The target was the sulfur relay protein TusC from Methylomonas koyamae.

Target sequence: MKSFLFVMRRPPHSGVGLAESLDALLTAAAFDQRVAVLWLDDGVLQLLAQQQPESLALKDTSAIFTALELYEVTELYLERESLQERGLVPEDLILPVRLVGRREINALIGGFAVAVPD

Starting nanobody, numbered sequentially along the chain: QVKLEESGGGLVQAGRSLRLSCAASEHTDGFIFMGWFRQAPGKERESVAVILIKGGSTSYADSVKGRFTISRDNAKKTLYLQMNSLKPEDTAVYYCAALARDNIDSLSWGQGTQVTVSS

Predicted starting complex, target first:
């Protein structure tokens, strides 16, 4: 079993799209690999609700969470300072995440055999 | 919005087979994954089988492994669930679901098809 940490640093429509990252992480999880996700820097913006208020009642904001839960990807990490620097709080996010302090990020990344950037 | 419509449900004796179909409004290559879910009366909806479109990897609930097979036909815009050796505990409303690459904020669901397995 190998361990993969998918590191999400880019805003929602810059670089590799979230759909491509989901393809890769779900594939790794489907082959029984340990998969975790870390959001930091502008990557935290990927977890914001992006809908107009009038359409929010019809959106399933849990679609990404459903995919992650389906494959038992439960190690969801986010750098605390990345939220603070952007004026955000965990309640702004569409997913439950475990907050990690910036000083602990290198140790977190080092705990995985492979780190995959977005 | 992708539209999904299930068919093929019905009443069937235990030990027999059914094949469910899910017609999609778009070619299935446009999805990240597609899957079958089910909900029995008084229970929460649970995953049954999922196919990752890129790479074709499949995953099954333990309760159906070896009995159910998920597949797709991109040209026909259809997802299938072959259900063999049916048991009364497979009785549920079966739903097709899909996550489109161009709308990852929202999971699309069909209206469901009833499968009833009599002993």
């Amino acid at each position: 079993m190998k361990s993969f940490l998918f590191v999400m640093r880019r805003p929602p429509h810059s670089g590799v799209g979230l759909a491509e990252s989901l393809d890769a992480l779900l594939t790794a999880a489907a082959f029984d690999q340990r998969v975790a996700v870390l959001w930091l820097d502008d990557g935290v913006l990927q977890l914001l609700a992006q809908q107009q208020p009038e359409s929010l009642a019809l959106k399933d904001t849990s679609a990404i969470f459903t995919a992650l839960e389906l494959y038992e990807v439960t190690e969801l990490y986010l750098e605390r300072e990345s939220l603070q620097e952007r004026g955000l709080v965990p309640e702004d996010l569409i997913l439950p995440v475990r907050l990690v302090g910036r000083r602990e990020i290198n140790a977190l990344i080092g705990g995985f055999a492979v780190a995959v950037p977005d | 919005q992708v539209k999904l419509e299930e068919s093929g449900g019905g009443l069937v004796q235990a030990g027999r087979s059914l094949r469910l179909s899910c017609a999609a409004s778009e070619h299935t290559d446009g999805f990240i994954f597609m899957g079958w879910f089910r909900q029995a009366p008084g229970k929460e909806r649970e995953s049954v089988a999922v196919i990752l479109i890129k790479g074709g990897s499949t995953s099954y609930a333990d309760s159906v492994k070896g009995r159910f097979t998920i597949s797709r036909d991109n040209a026909k815009k259809t997802l299938y669930l072959q259900m063999n050796s049916l048991k009364p505990e497979d009785t549920a409303v079966y739903y097709c679901a899909a996550l489109a690459r161009d709308n990852i904020d929202s999971l699309s669901w069909g209206q469901g098809t009833q499968v009833t397995v009599s002993s």

All structures and binding effects described here were computed, not measured in the laboratory.

The first trial was I104L in the binder's CDR3, where Ile104 rested against the target's helical residues Leu18 and Ala19. With this substitution, predicted affinity climbed, and it was carried forward. Leu104 kept those contacts and reached target Leu22, which binder Ile32 no longer touched. Moving the branch point outward probably suited this nonpolar patch.

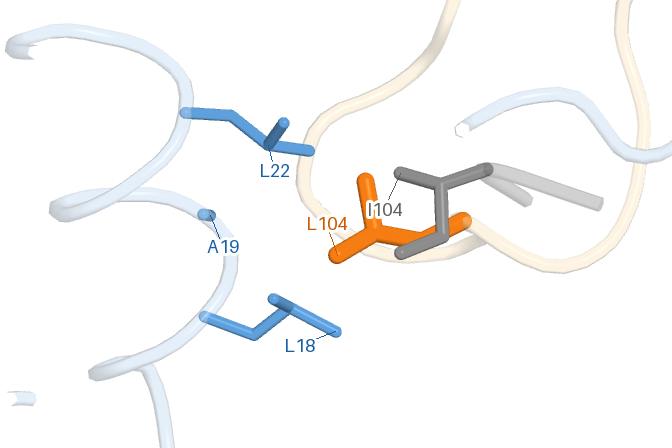
I104L beside target Leu18, Ala19 and Leu22, with the old side chain gray, the new one orange and target residues blue. Dashes in these pictures mark polar contacts in a single prediction; some don't hold up in repeat predictions, and the text doesn't count them.

Next came L99H, at a CDR3 leucine that lay against target Ala63. The computed verdict was far worse binding, so Leu99 stayed. The variant could not be placed reliably on the target, leaving only a guess that the polar imidazole was poorly tolerated in a hydrophobic spot.

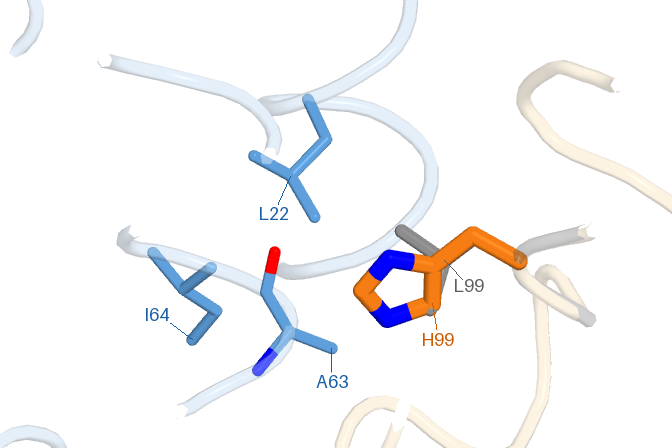
L99H superimposed on the earlier design's pose, near target Leu22, Ala63 and Ile64.

G30S+D105Y changed Gly30 in CDR1, which had no lasting target contact, and Asp105 in CDR3, which grazed target Ala63. The pair strengthened predicted binding, and both were kept. Ser30 found no steady partner, but Tyr105 hydrogen-bonded to the backbone of target Gln46 and lay against Gln46, Gln51, Gln52, Ile64 and Ile94. The tyrosine looked the likelier contributor, though this trial did not separate the two.

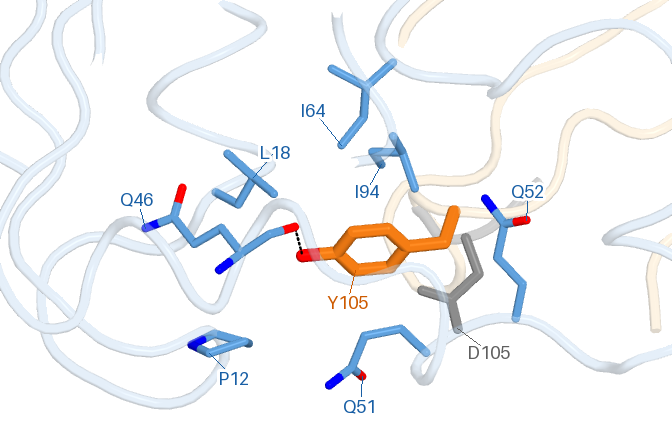
D105Y among target Gln46, Gln51, Gln52, Ile64 and Ile94.

K54R replaced a CDR2 lysine that leaned on target Asp23. Modelled affinity was essentially preserved, and Lys54 remained. Arg54 formed a salt bridge with Asp23, while binder Tyr105 lost target Gln52. The ion pair may have done little more than repay the cost of shedding water.

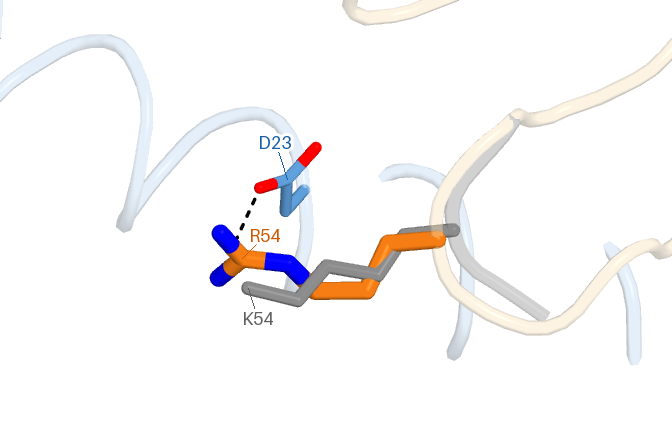
K54R next to target Asp23.

S57A removed the hydroxyl from a CDR2 serine that only brushed target Ala30. The verdict on predicted binding was steady, and the substitution was not adopted. Alanine made the same glancing contact, suggesting that the hydroxyl contributed little here.

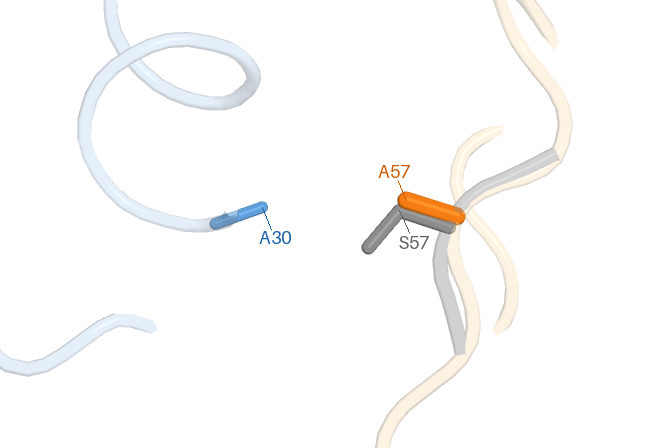
S57A next to target Ala30.

G55S added a side chain at a CDR2 glycine with no persistent target contact. It strengthened modelled binding and joined the best design so far. Ser55 sat against target Thr27 and hydrogen-bonded to it, a pairing of small polar residues that plausibly explained the gain. Binder Tyr105 meanwhile exchanged target Gln51 and Gln52 for Gln50.

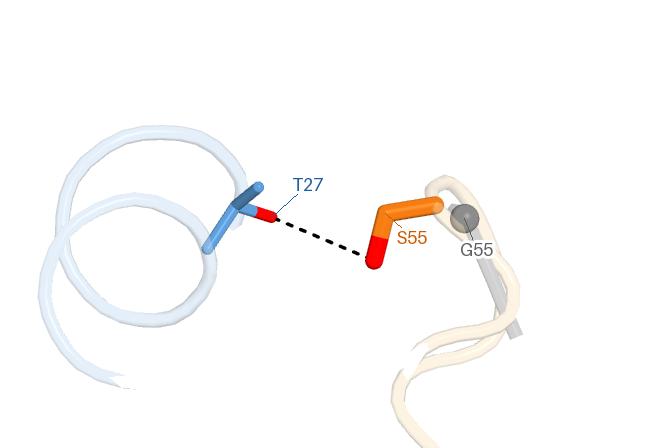
G55S next to target Thr27.

I32L altered the CDR1 isoleucine touching target Ala19. With leucine there, predicted affinity fell, and Ile32 was retained. Leu32 reached target Leu22 as well as Ala19, but binder Ser55 lost its close fit against Thr27. The added contact may have been worth little, since binder Leu104 already covered Leu22.

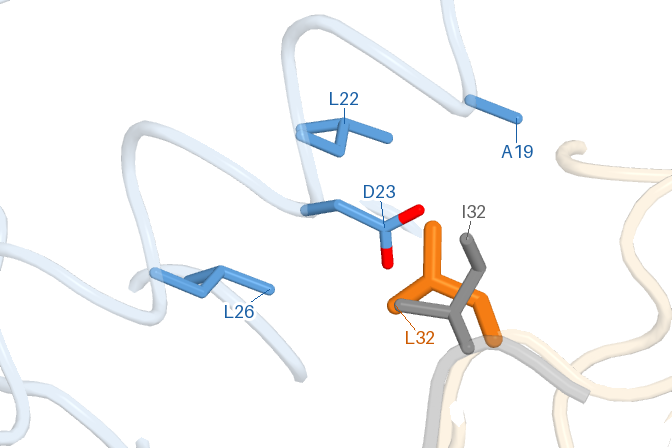
I32L near target Ala19, Leu22, Asp23 and Leu26.

Y105K replaced the CDR3 tyrosine, which now bonded to the target's Gln46 backbone and contacted Gln50, Ile64 and Ile94. The computed verdict was much weaker binding, and the tyrosine stayed. Lys105 instead hydrogen-bonded to target Gln52 and touched Leu56, while binder Leu107 lost target Thr66. A flexible, charged chain was presumably a poor substitute for a ring lying over isoleucines.

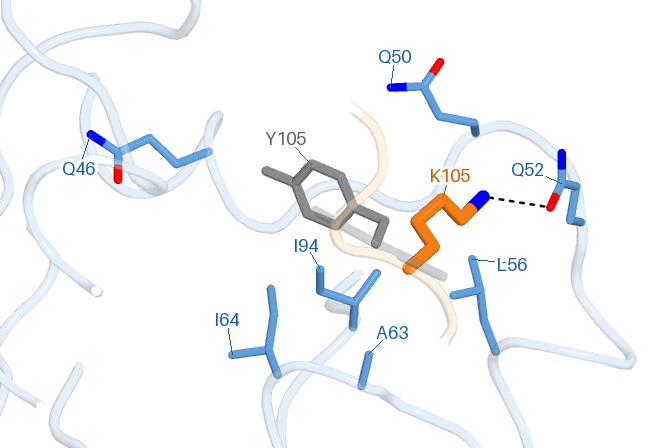
Y105K among target Gln46, Gln50, Gln52, Leu56, Ile64 and Ile94.

N103D put a negative charge on a CDR3 position that had no regular partner on the target. It left predicted binding about unchanged and was set aside. Asp103 was no more engaged than the asparagine, which probably explained the indifference, although binder Tyr105 settled closer against target Gln46.

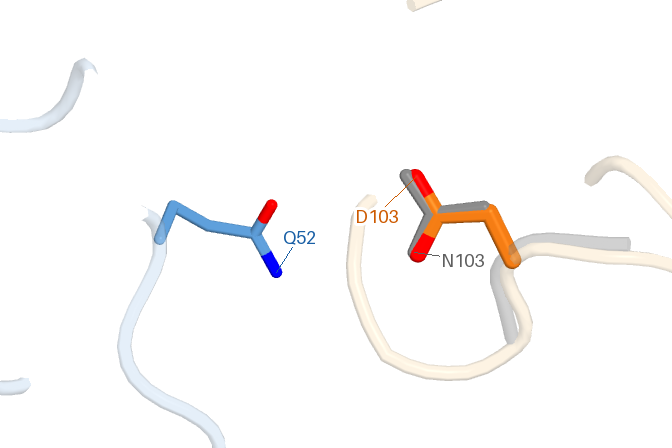
N103D shown with target Gln52.

S57A+L107F combined the CDR2 substitution at the edge of target Ala30 with one at CDR3 Leu107, which lay on target Ala63 and Thr66. When both were made, expected affinity dropped, and neither was kept. Ala57 and Phe107 had the same partners as their predecessors, so the contacts did not explain the loss.

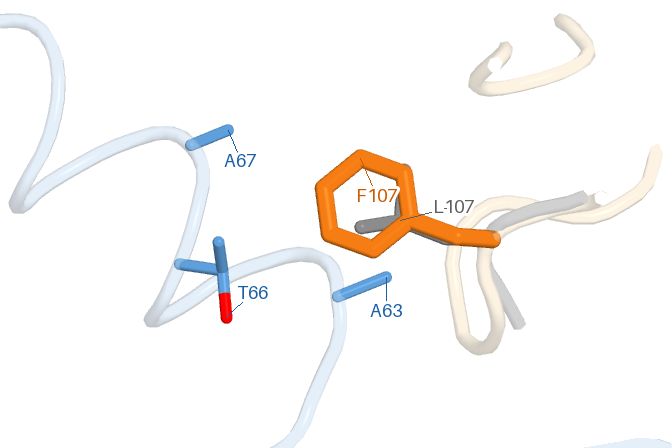
L107F near target Ala63, Thr66 and Ala67.

F33L+L107F paired that same CDR3 substitution with one at CDR1 Phe33, whose ring met target Ala67 and Leu70. The modelled verdict was steady binding, and the best design so far stood. Leu33 only skimmed target Leu70 and Tyr71, while Phe107 again covered Ala63 and Thr66. The substitutions could have been individually neutral or could have offset each other.

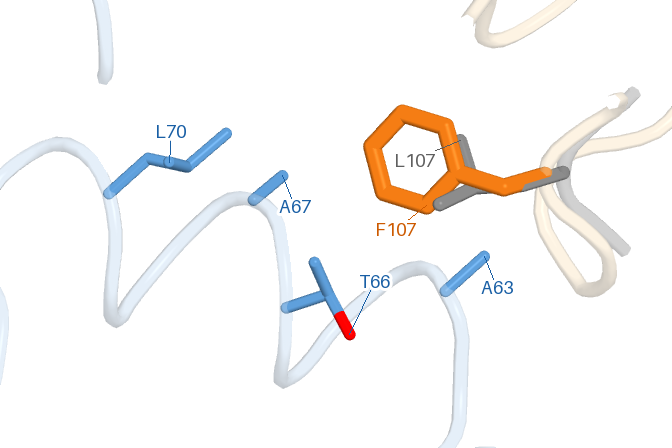
L107F near target Ala63, Thr66, Ala67 and Leu70.

L52F+S55A changed two CDR2 residues: Leu52, nestled against target Leu26 and Tyr71, and Ser55, bonded to target Thr27. Together they greatly weakened predicted binding and were discarded. Ala55 still touched Thr27 but lacked the hydrogen bond. Phe52 extended to target Leu70, while the binder's framework residues Phe37 and Val50 lost Leu70 and Tyr71, respectively. Either the larger ring or the missing hydroxyl could have been responsible.

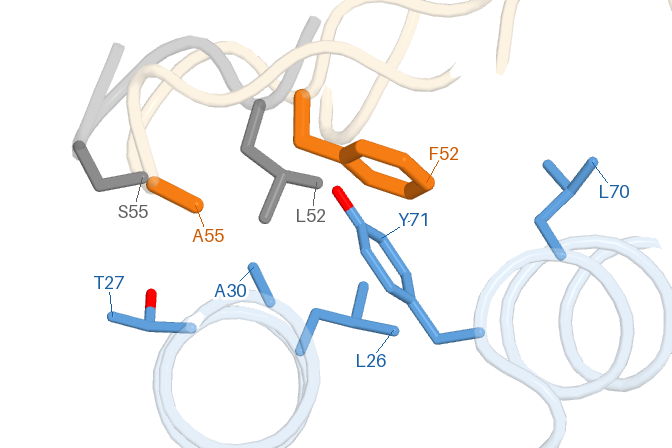
L52F+S55A with target Leu26, Thr27, Ala30, Leu70 and Tyr71.

L52V+K54R shortened the same leucine and replaced the lysine beside target Asp23. With this pair, computed affinity fell steeply, and neither was carried forward. Val52 still touched target Leu26 and Tyr71, and Arg54 made salt bridges to Glu20 and Asp23, so the contacts offered no obvious cause. Because K54R alone had been neutral in an earlier design, suspicion fell on valine filling the space less well.

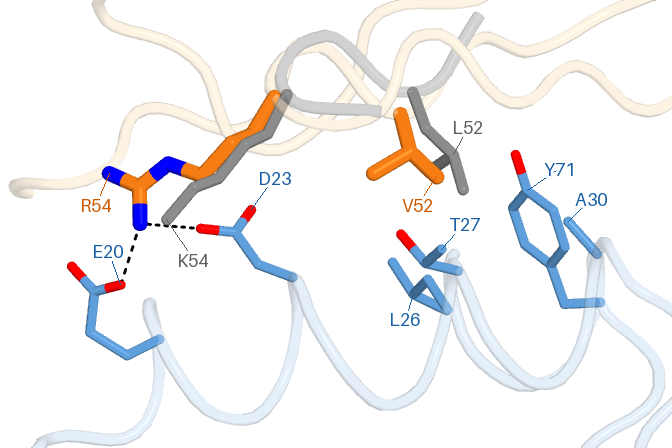
L52V+K54R with target Glu20, Asp23, Leu26 and Tyr71.

R101T removed the CDR3 arginine that formed a salt bridge with target Asp23. The predicted verdict was worse binding, so Arg101 stayed. Thr101 scarcely reached target Ala19, and binder Ser55 came away from Thr27. Losing these polar interactions probably outweighed the new contacts of binder Ile32 with target Asp23 and binder Tyr105 with target Leu18.

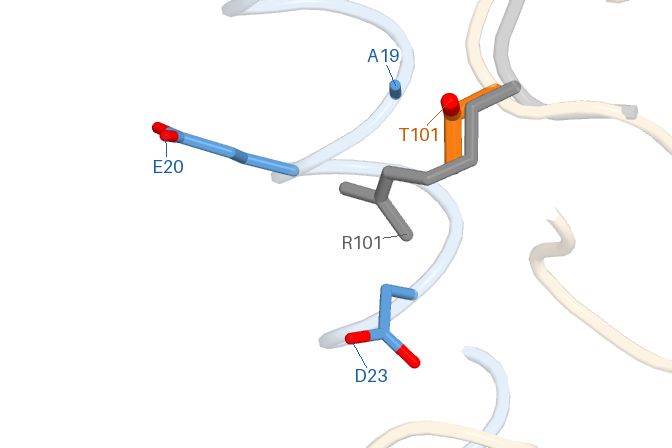
R101T near target Ala19, Glu20 and Asp23.

Y105D restored the original aspartate in place of the tyrosine spanning target Gln46, Gln50, Ile64 and Ile94. It weakened modelled binding and was not kept. Asp105 retained only the contact with Gln50. Since binder Ser30 was still present, this isolated the tyrosine's contribution, which likely came from its hydrophobic contacts and its bond to the target backbone.

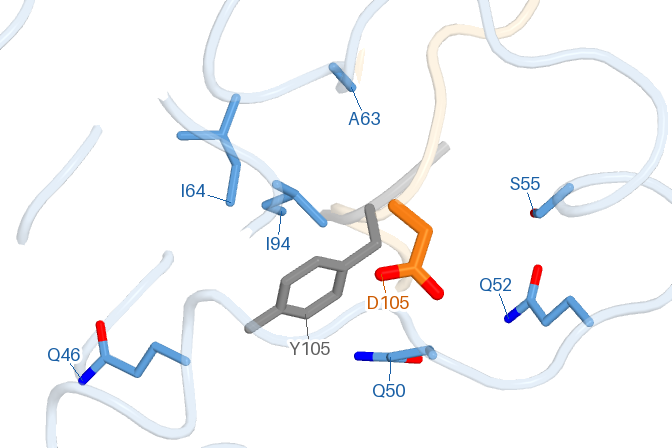
Y105D among target Gln46, Gln50, Ile64 and Ile94.

L52F was then tried alone, at the CDR2 leucine against target Leu26 and Tyr71. With phenylalanine there, predicted affinity dropped sharply, and Leu52 remained. The ring added target Ala67 and Leu70, binder Ser57 hydrogen-bonded to Tyr71, and binder Leu99 regained Ala63. However, binder Phe33 and Phe37 lost Leu70, and Val50 lost Tyr71. The ring apparently displaced its own neighbors, and it was harmful even with Ser55 intact.

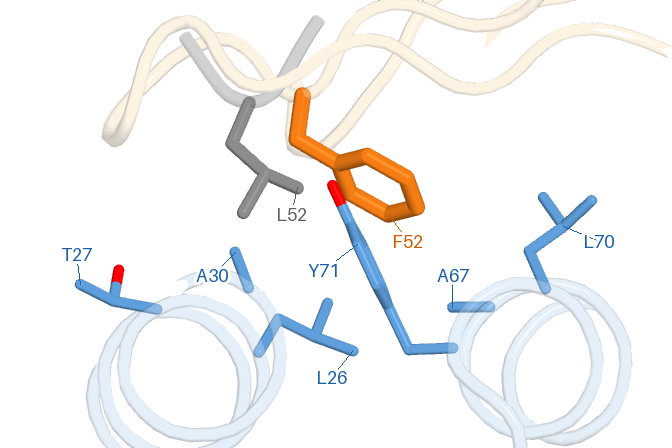
L52F among target Leu26, Ala67, Leu70 and Tyr71.

I32W+Y105F enlarged the CDR1 residue on target Ala19 and took the hydroxyl from the CDR3 tyrosine bonded to target Gln46. The computed verdict was far poorer binding, and the pair was rejected. No trustworthy arrangement of the complex emerged. Crowding by tryptophan and loss of the hydrogen bond were both plausible causes, but could not be told apart.

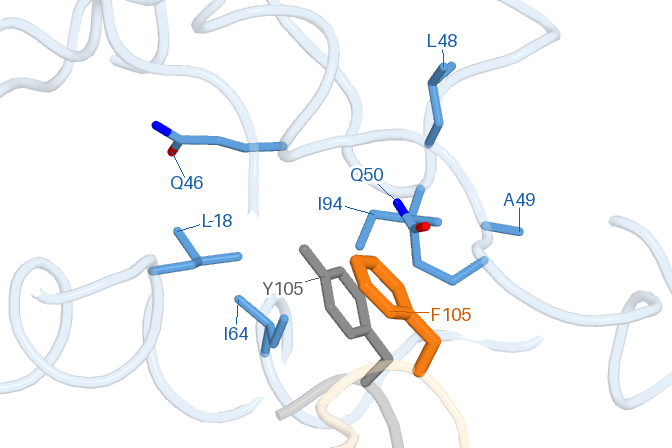
Y105F shown with target Gln46, Gln50, Ile64 and Ile94.

The best design overall carried G30S+G55S+I104L+D105Y. It was predicted to bind far better than the starting nanobody, with moderate confidence in the modelled interface.

Final sequence: QVKLEESGGGLVQAGRSLRLSCAASEHTDSFIFMGWFRQAPGKERESVAVILIKSGSTSYADSVKGRFTISRDNAKKTLYLQMNSLKPEDTAVYYCAALARDNLYSLSWGQGTQVTVSS

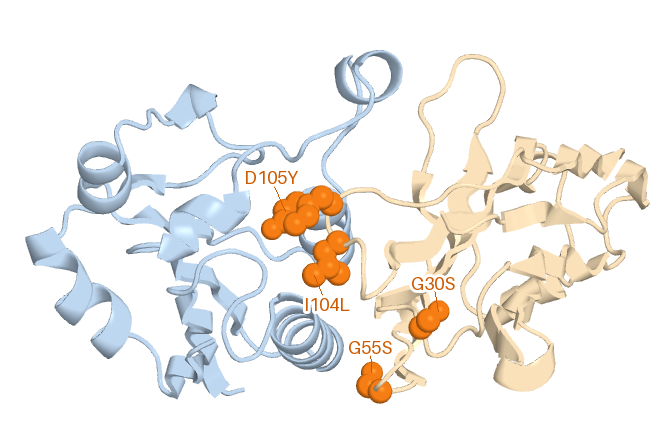
The whole final complex, with the target pale blue, the binder pale orange and side chains that differ from the start as orange spheres.

Taken together, the predictions favored closely fitted hydrophobic side chains against the TusC helices. Binder Leu104 covered target Leu18, Ala19 and Leu22, with binder Ile32 also on Ala19. Binder Leu52 met target Leu26 and Tyr71 while leaving room for its neighbors Phe33, Phe37 and Val50 around target Leu70 and Tyr71, and binder Leu107 lay on target Ala63 and Thr66. The favored polar partners were tyrosine at binder position 105, reaching both the target's Gln46 backbone and Ile64 and Ile94, serine at 55 for target Thr27, and arginine at 101 for target Asp23.

In the binder, the predictions argued against a charged residue at 105, histidine at 99, threonine at 101, leucine at 32 and phenylalanine at 52, and less directly against valine at 52 and tryptophan at 32. Extra salt bridges from position 54 brought no evident benefit, and a side chain's fit among its neighbors appeared to matter more than how much of the target it touched.